Our starting design was a nanobody, modelled with all three CDR loops and part of its framework resting against the molybdopterin synthase sulfur carrier subunit from Gammaproteobacteria. No experiment stood behind the structures or the binding outcomes here; all were computed predictions.

The target's sequence was: MKANQIHIRFFASLREAVGCAELVQPLSEACQAADLLTMLANRKELAAVDFAERNLLVAINQQLAGWQDWVTPGDEVAFFPPVTGG

The nanobody began as: QVQLVESGGGLVQAGGSLRLSCAASESIFSDDYMGWFRQAPGPEREFVATIKWGNGRRYYRNSVKGRFTISRDNAKNTVYLQMNNMKPEDTAVYYCAAQREYPVNPYEAYNYWGQGTQVTVSS

Predicted structure:
């Protein structure tokens, strides 16, 4: 049984901008990663974080993903800026 | 441009089954999704089911889980929706959709859509 929520993690400069390393986002239906980011951007406590102006990557369950990829209730989703660890 | 051609819609009794097909005019890439959305009178278009082309991973709206099955035939660039145990609330225009490019902006996506096929479930 899915928990009707997802666990979100923030890393690097995004974590600093958000002010926390993780939060819980309610989610009862599958959605695309892009929709999830829109839901986060609309949260009042995150209004000062300009998600749309940042270059961000997304990972779903520890695998790098695209914005069209789907998340389901119970997933862990991470957002972070690009890392040039070359 | 990808063109999507749907078929298989129609009238069915409650409890019955229908199978929708959607053929793409071009090859679908491994990172792309093909799937189905539907629109009933009044409500907005809602997600029904989708499949990731490369690995076959499937996602469903909760209200159709266990009743609908999405599948694909890679050789024919075709996605199918098998709809079993249909209910009057499944009545809608069903649209095939392809999601083929990563969005440049997370708030926008590029998608291709079919013409829609009417599915009507009588009680």
């Amino acid at each position: 049984m899915k928990a009707n929520q997802i666990h979100i993690r923030f890393f690097a400069s995004l974590r600093e901008a958000v002010g926390c390393a993780e939060l819980v986002q309610p989610l009862s239906e599958a959605c695309q990663a892009a929709d999830l980011l829109t839901m986060l951007a609309n949260r009042k406590e995150l209004a000062a974080v300009d998600f749309a102006e940042r270059n961000l990557l997304v990972a779903i369950n520890q695998q790098l993903a695209g914005w069209q990829d789907w998340v389901t209730p119970g997933d862990e989703v991470a957002f972070f800026p690009p890392v040039t660890g070359g | 441009q990808v063109q999507l051609v749907e078929s298989g819609g129609g009238l069915v009794q409650a409890g019955g089954s229908l199978r929708l097909s959607c053929a793409a005019s071009e090859s679908i890439f491994s990172d792309d999704y093909m799937g189905w959305f539907r629109q009933a009178p009044g409500p907005e278009r809602e997600f029904v089911a989708t499949i990731k082309w490369g690995n076959g991973r499937r996602y469903y709206r909760n209200s159709v889980k266990g009743r609908f099955t999405i599948s694909r035939d890679n050789a024919k660039n075709t996605v199918y929706l098998q709809m079993n145990n249909m209910k009057p609330e499944d009545t809608a225009v069903y649209y095939c959709a392809a999601q083929r490019e990563y969005p440049v902006n997370p708030y926008e996506a590029y998608n291709y859509w079919g013409q829609g096929t009417q599915v009507t479930v009588s009680s």

Numbering ran sequentially along each chain, with no antibody scheme. The binder's Tyr33, Phe47, Thr50 and Tyr59 gathered around Trp70, in a loop of the target. Its Lys52 formed a salt bridge with the target's Asp69, while CDR3 reached toward Gln32, Trp67 and Gln68. Each mutant was compared with the baseline, the best design up to then. Throughout, the substituted residues belonged to the binder and their partners to the target.

We began with R58M, at a CDR2 arginine that had no lasting contact with the target. With R58M, the predicted affinity rose. Methionine made no lasting contact either, so the interface offered no direct explanation. This mutant became the baseline.

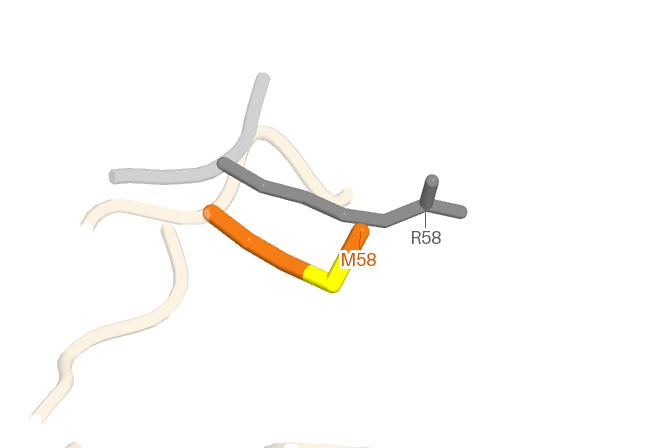
R58M, with no target residue near enough to draw; close-ups show the old side chain in gray, the new in orange and target residues in blue. These views use one predicted model apiece and draw its polar contacts as dashes; the text follows the consensus of the predictions, so the two can differ.

P106V/Y110D changed CDR3, where Pro106 lay against Ala34 and Trp67, and Tyr110 against Gln32 and Trp70. Following these substitutions, the binder was expected to bind far less tightly. It could no longer be placed reliably on the target. Losing proline's rigidity or putting a charge in place of an aromatic ring could each have been responsible.

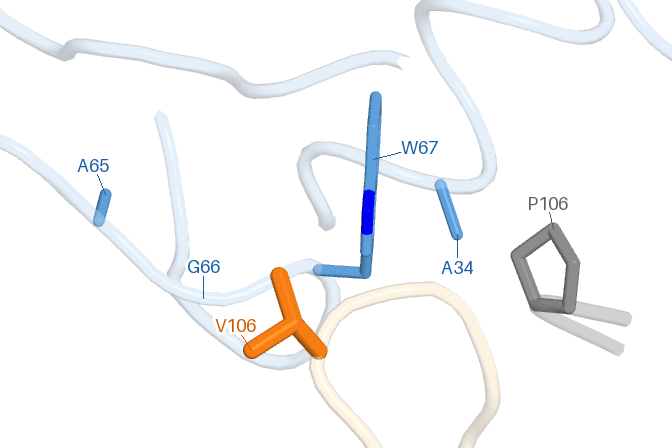
P106V, overlaid on the earlier pose, with target Ala34, Ala65, Gly66 and Trp67.

Y59H replaced the CDR2 tyrosine that rested on Trp70 and Thr72. Modelled engagement of the target waned sharply, and no convincing binding mode emerged. Histidine's smaller, more polar ring probably covered this patch less well than tyrosine had.

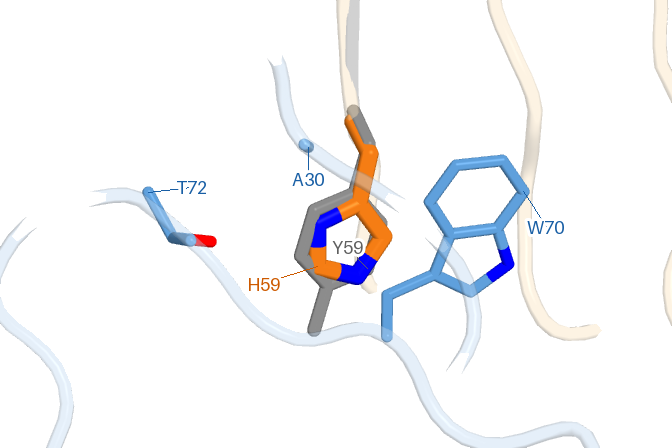
Y59H with target Ala30, Trp70 and Thr72.

Y33G removed a CDR1 side chain that lay across Gln68, Asp69 and Trp70 and hydrogen-bonded to Asp69. For this mutant, the predicted affinity declined steeply, and the binder's position became uncertain. Glycine could supply neither the broad surface nor the hydroxyl, which suggested that Tyr33 was an anchor.

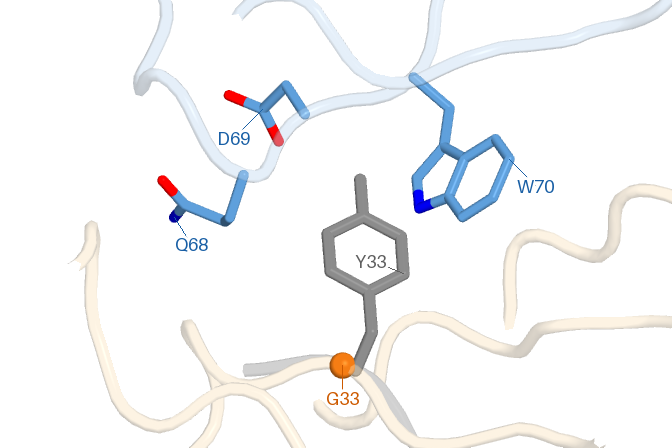
Y33G, overlaid on the earlier pose, with target Gln68, Asp69 and Trp70.

Y33R/T50A changed that same tyrosine along with Thr50, another CDR2 neighbour of Trp70. The modelled interaction was badly undermined, leaving no dependable arrangement. Arginine might in principle have paired with Asp69, but a flexible charged chain and a short alanine together probably made a poor seat for the tryptophan.

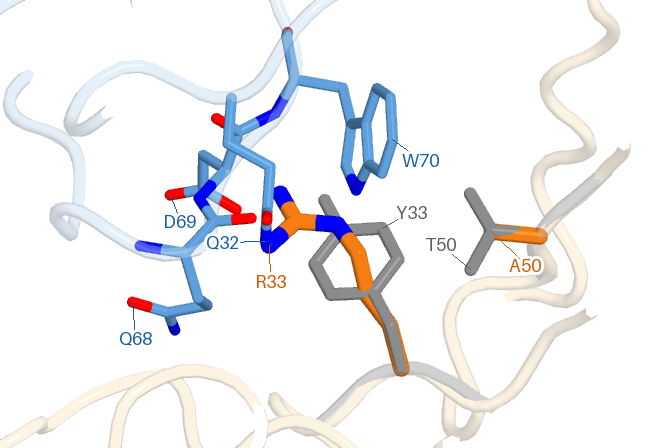
Y33R/T50A, overlaid on the earlier pose, with target Gln32, Gln68, Asp69 and Trp70.

D31N/E108R replaced Asp31 in CDR1, whose backbone hydrogen-bonded to Gln68, and Glu108 in CDR3, which had no persistent partner. There was reason to expect that this pair made binding stronger. Asn31 kept the backbone bond, and Arg108 only grazed Trp67. Around them, the binder's Pro106 gained a backbone hydrogen bond to Trp67, its Tyr107 settled against that residue, and its Ala109 met Gln68. Shedding negative charge near an acidic target loop may have helped CDR3 settle, though neither substitution could be credited alone. Both entered the baseline.

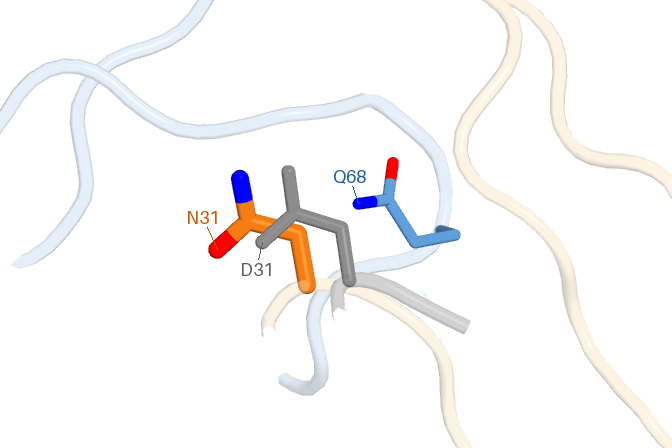
D31N with target Gln68.

T50L/Y107I altered Thr50, beside Trp70, and CDR3's Tyr107, which now lay on Asn55, Leu56 and Trp67. With this pair, the predicted affinity fell. Leu50 still touched Trp70, but Ile107 had no stable contact and the binder shifted. Its Arg57 gained a salt bridge to Asp75, while its Asn31 and Tyr33 lost their contacts with Gln68. Extra bulk at 50 or the missing ring at 107 may have unseated it.

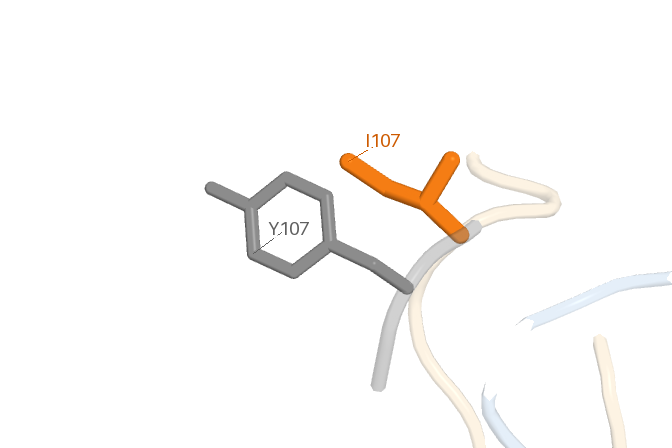
Y107I, with the old binder overlaid on the new pose and no target residue near enough to draw.

Y33M/E101S returned to Tyr33, on the stretch from Gln68 to Trp70, and also changed CDR3's Glu101, which leaned on Gln68. This mutant was expected to bind much less tightly, and no trustworthy complex was found. Methionine offered hydrophobic bulk without a flat ring or hydroxyl, a plausible cause, although shortening Glu101 may have contributed.

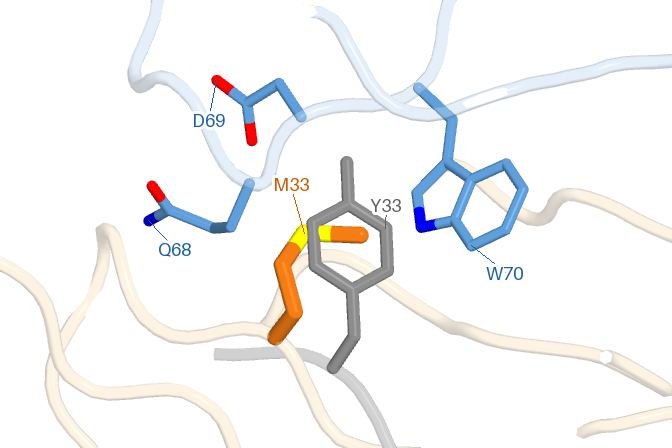
Y33M with target Gln68, Asp69 and Trp70.

Y59N/Y107L exchanged the tyrosine on Trp70 and Thr72 and the one on Asn55, Leu56 and Trp67. Computed engagement waned drastically, with no clear placement of the binder. Both positions had lost aromatic surface, and the earlier histidine result suggested that the change at 59 could have been enough.

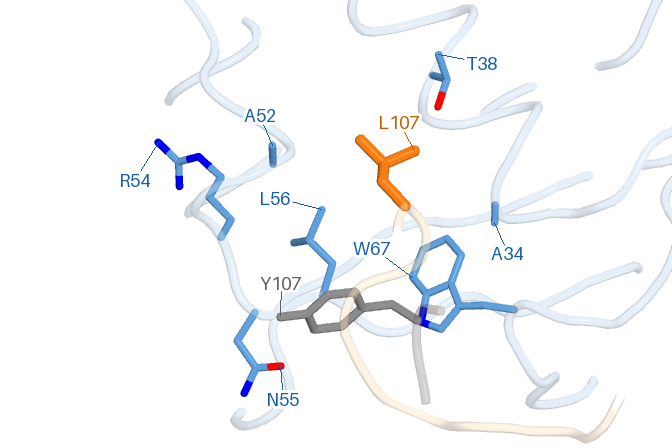
Y107L, overlaid on the earlier pose, with nearby target residues including Asn55, Leu56 and Trp67.

K52R/Y102D changed CDR2's Lys52, salt-bridged to Asp69, and CDR3's Tyr102, which by now had no regular contact. For this mutant, the predicted affinity improved. Yet Arg52 only brushed Asp69, and Asp102 found no partner. Elsewhere, the binder's Tyr107 gave up packing on Trp67 for a backbone hydrogen bond to it, and reached Leu57 and Pro82, while its Glu101 left Gln68. That reseating of CDR3 may have outweighed the lost salt bridge, though which substitution caused it was unclear. The pair was carried forward.

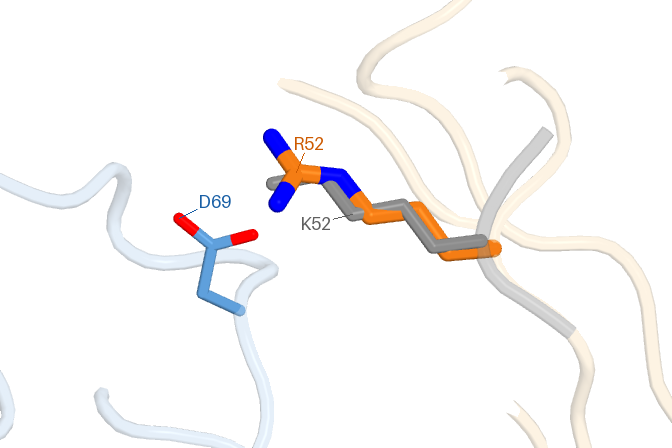
K52R with target Asp69.

R52N/A109L replaced that arginine, at the edge of Asp69, and CDR3's Ala109, tucked against Trp67 and Gln68. The modelled interaction was severely undermined. Asn52 still skimmed Asp69, while Leu109 touched Gln32, Ala34 and Gln68 but not Trp67. The binder's Phe37 and Gln99 both lost their contact with Trp70. Leucine may have wedged the surfaces apart, and asparagine offered no charge to complement Asp69.

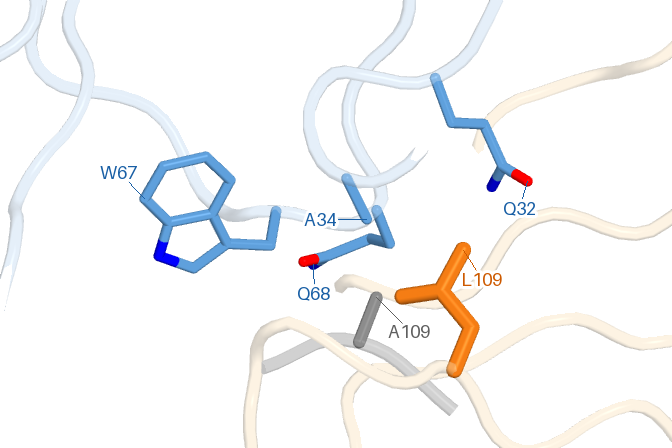
A109L with target Gln32, Ala34, Trp67 and Gln68.

Y33F/R57G took the hydroxyl from Tyr33, the hydrogen-bond partner of Asp69, and the side chain from CDR2's Arg57, which had no steady partner. There was reason to expect far weaker binding, and the complex could not be modelled with confidence. The ring alone may have been insufficient at 33, but glycine could also have loosened CDR2.

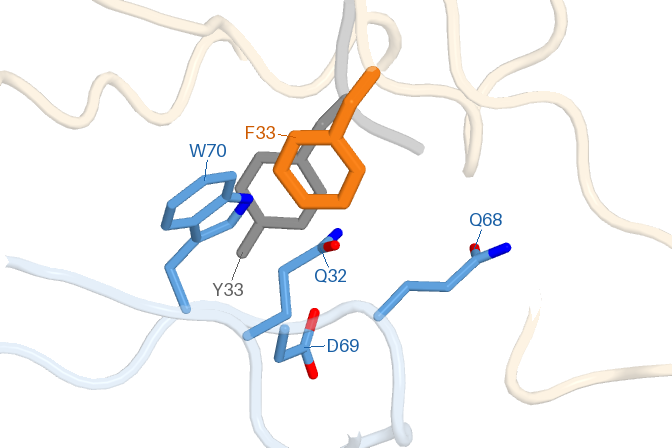
Y33F with target Gln32, Gln68, Asp69 and Trp70.

R52A/R57K changed both of those CDR2 arginines, the one brushing Asp69 and the one without a partner. With this pair, the predicted affinity fell a long way. Neither new residue held a contact, and the binder's Tyr107 lost Leu57, Pro82 and its backbone bond to Trp67. Since lysine preserved the charge at 57, losing the long basic side chain near Asp69 seemed the likelier cause.

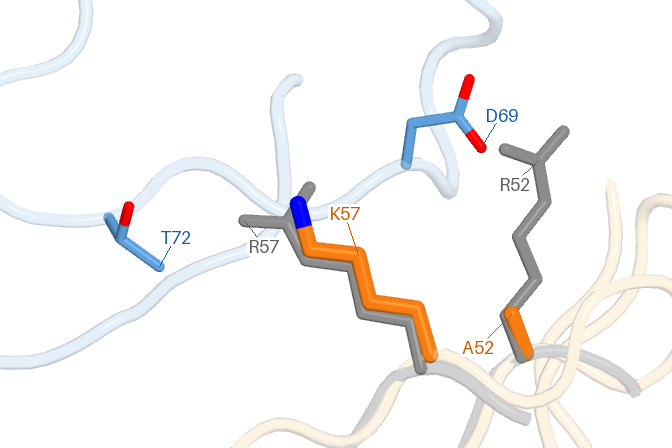
R52A/R57K with target Asp69 and Thr72.

R52A/Y107V combined the same truncation near Asp69 with a change to Tyr107, which spanned Asn55, Leu57 and Pro82 and bonded through its backbone to Trp67. The binder was expected to bind far less tightly. Ala52 again had no partner, Val107 touched only Trp67, and the binder's Asn111 lost its hydrogen bond to Gln32. Valine was probably too short to span the patch, though Ala52 may have accounted for much of the loss.

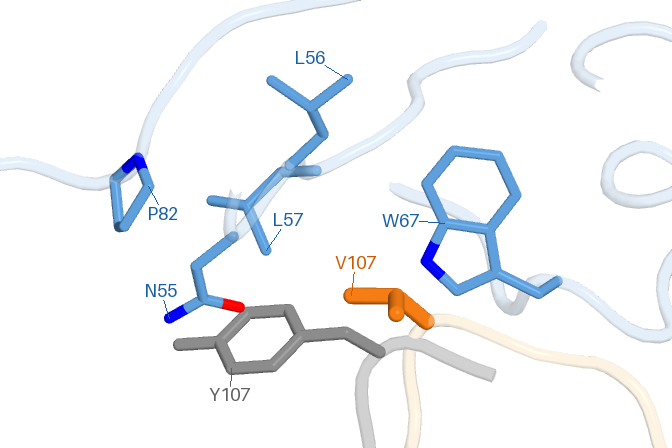
Y107V with target Asn55, Leu56, Leu57, Trp67 and Pro82.

R52K/A109S put lysine back near Asp69 and added a hydroxyl to the alanine against Trp67 and Gln68. Predicted engagement persisted essentially unchanged. Lys52 restored the salt bridge and Ser109 kept alanine's contacts, while the binder's Tyr107 lost its backbone bond to Trp67. A basic residue at 52 and a small one at 109 apparently sufficed. The baseline was retained.

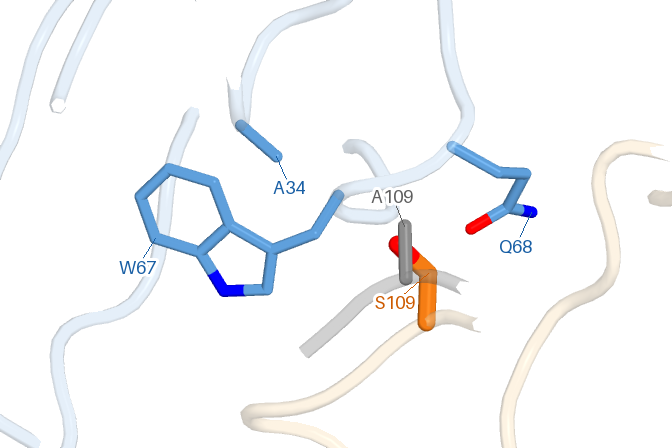
A109S with target Ala34, Trp67 and Gln68.

N31F changed the CDR1 asparagine whose backbone bonded to Gln68. For this mutant, the predicted affinity declined greatly. Phe31 made no lasting contact and the binder moved, its Phe37 and Gln99 leaving Trp70 and its Tyr107 leaving Leu57. New polar contacts, including a salt bridge from Arg52 to Asp69, evidently did not compensate. Although the original bond came from the backbone, a bulky ring may have disturbed the loop that positioned it.

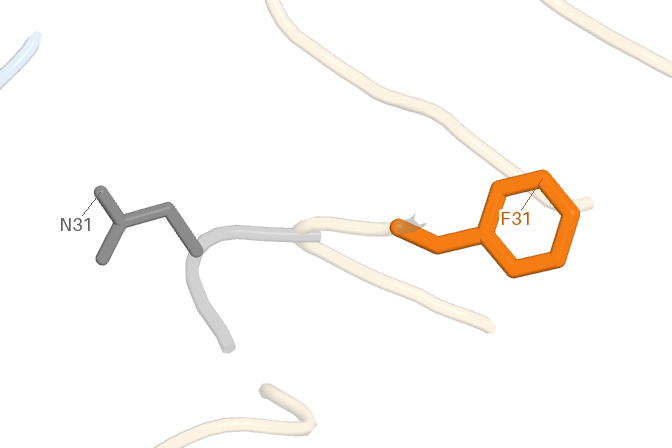
N31F, with the old binder overlaid on the new pose and no target residue near enough to draw.

A109L, on its own, enlarged the alanine against Trp67 and Gln68. The modelled interaction was undermined. Leucine again touched Gln32, Ala34 and Gln68, and the binder's Phe37 and Gln99 again lost Trp70, which pointed to crowding at 109. The decline was milder than with R52N/A109L, so asparagine at 52 had probably carried a cost of its own.

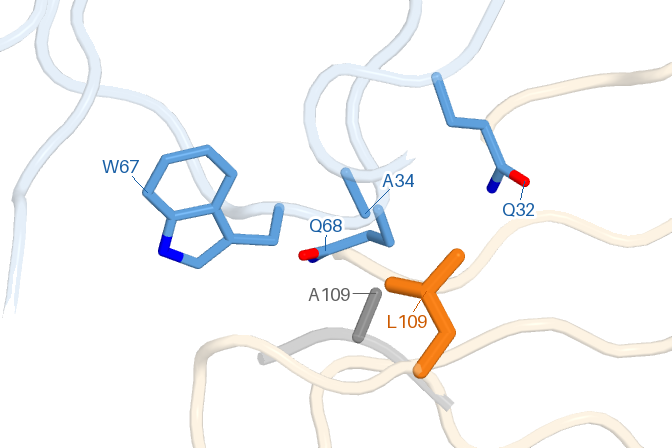
A109L with target Gln32, Ala34, Trp67 and Gln68.

The best design overall was therefore D31N/K52R/R58M/Y102D/E108R. It was predicted to bind far better than the start, with moderate confidence in its interface.

Its sequence was: QVQLVESGGGLVQAGGSLRLSCAASESIFSNDYMGWFRQAPGPEREFVATIRWGNGRMYYRNSVKGRFTISRDNAKNTVYLQMNNMKPEDTAVYYCAAQREDPVNPYRAYNYWGQGTQVTVSS

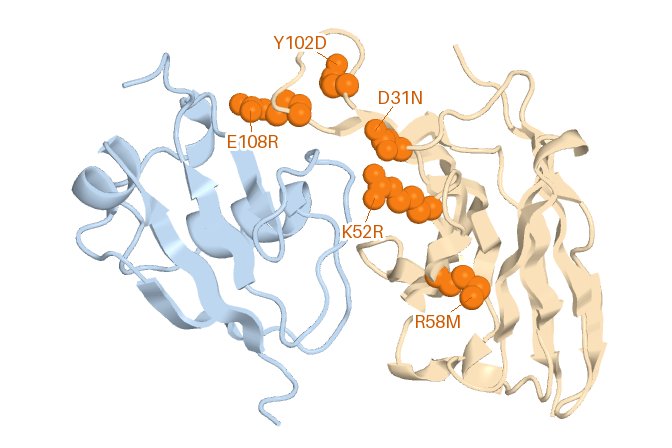
The final complex, with the target pale blue, the binder pale orange and side chains differing from the start as orange spheres.

What the predictions favored was a close-fitting cradle for the target's Trp70, built from the binder's Tyr33, Phe37, Phe47, Thr50, Tyr59 and Gln99. Tyrosine was preferred at 33, where it also bonded to Asp69, and at 59. Beside that cradle, the binder did best with a long basic residue at 52, near Asp69, and a compact polar one at 31, its backbone bonded to Gln68. In CDR3, the predictions favored tyrosine at 107, across the target's Asn55, Leu57 and Pro82, and a small residue at 109, against Trp67 and Gln68. At the rim, the binder's Asn62, Arg108 and Asn111 hydrogen-bonded to the target's Ser28 and Glu29, Ala52, and Gln32, respectively. The changes to avoid were bulk at 31 or 109, a short neutral residue at 52, and replacement of the contacting tyrosines, bearing in mind that 52 and 107 were only ever changed alongside another position.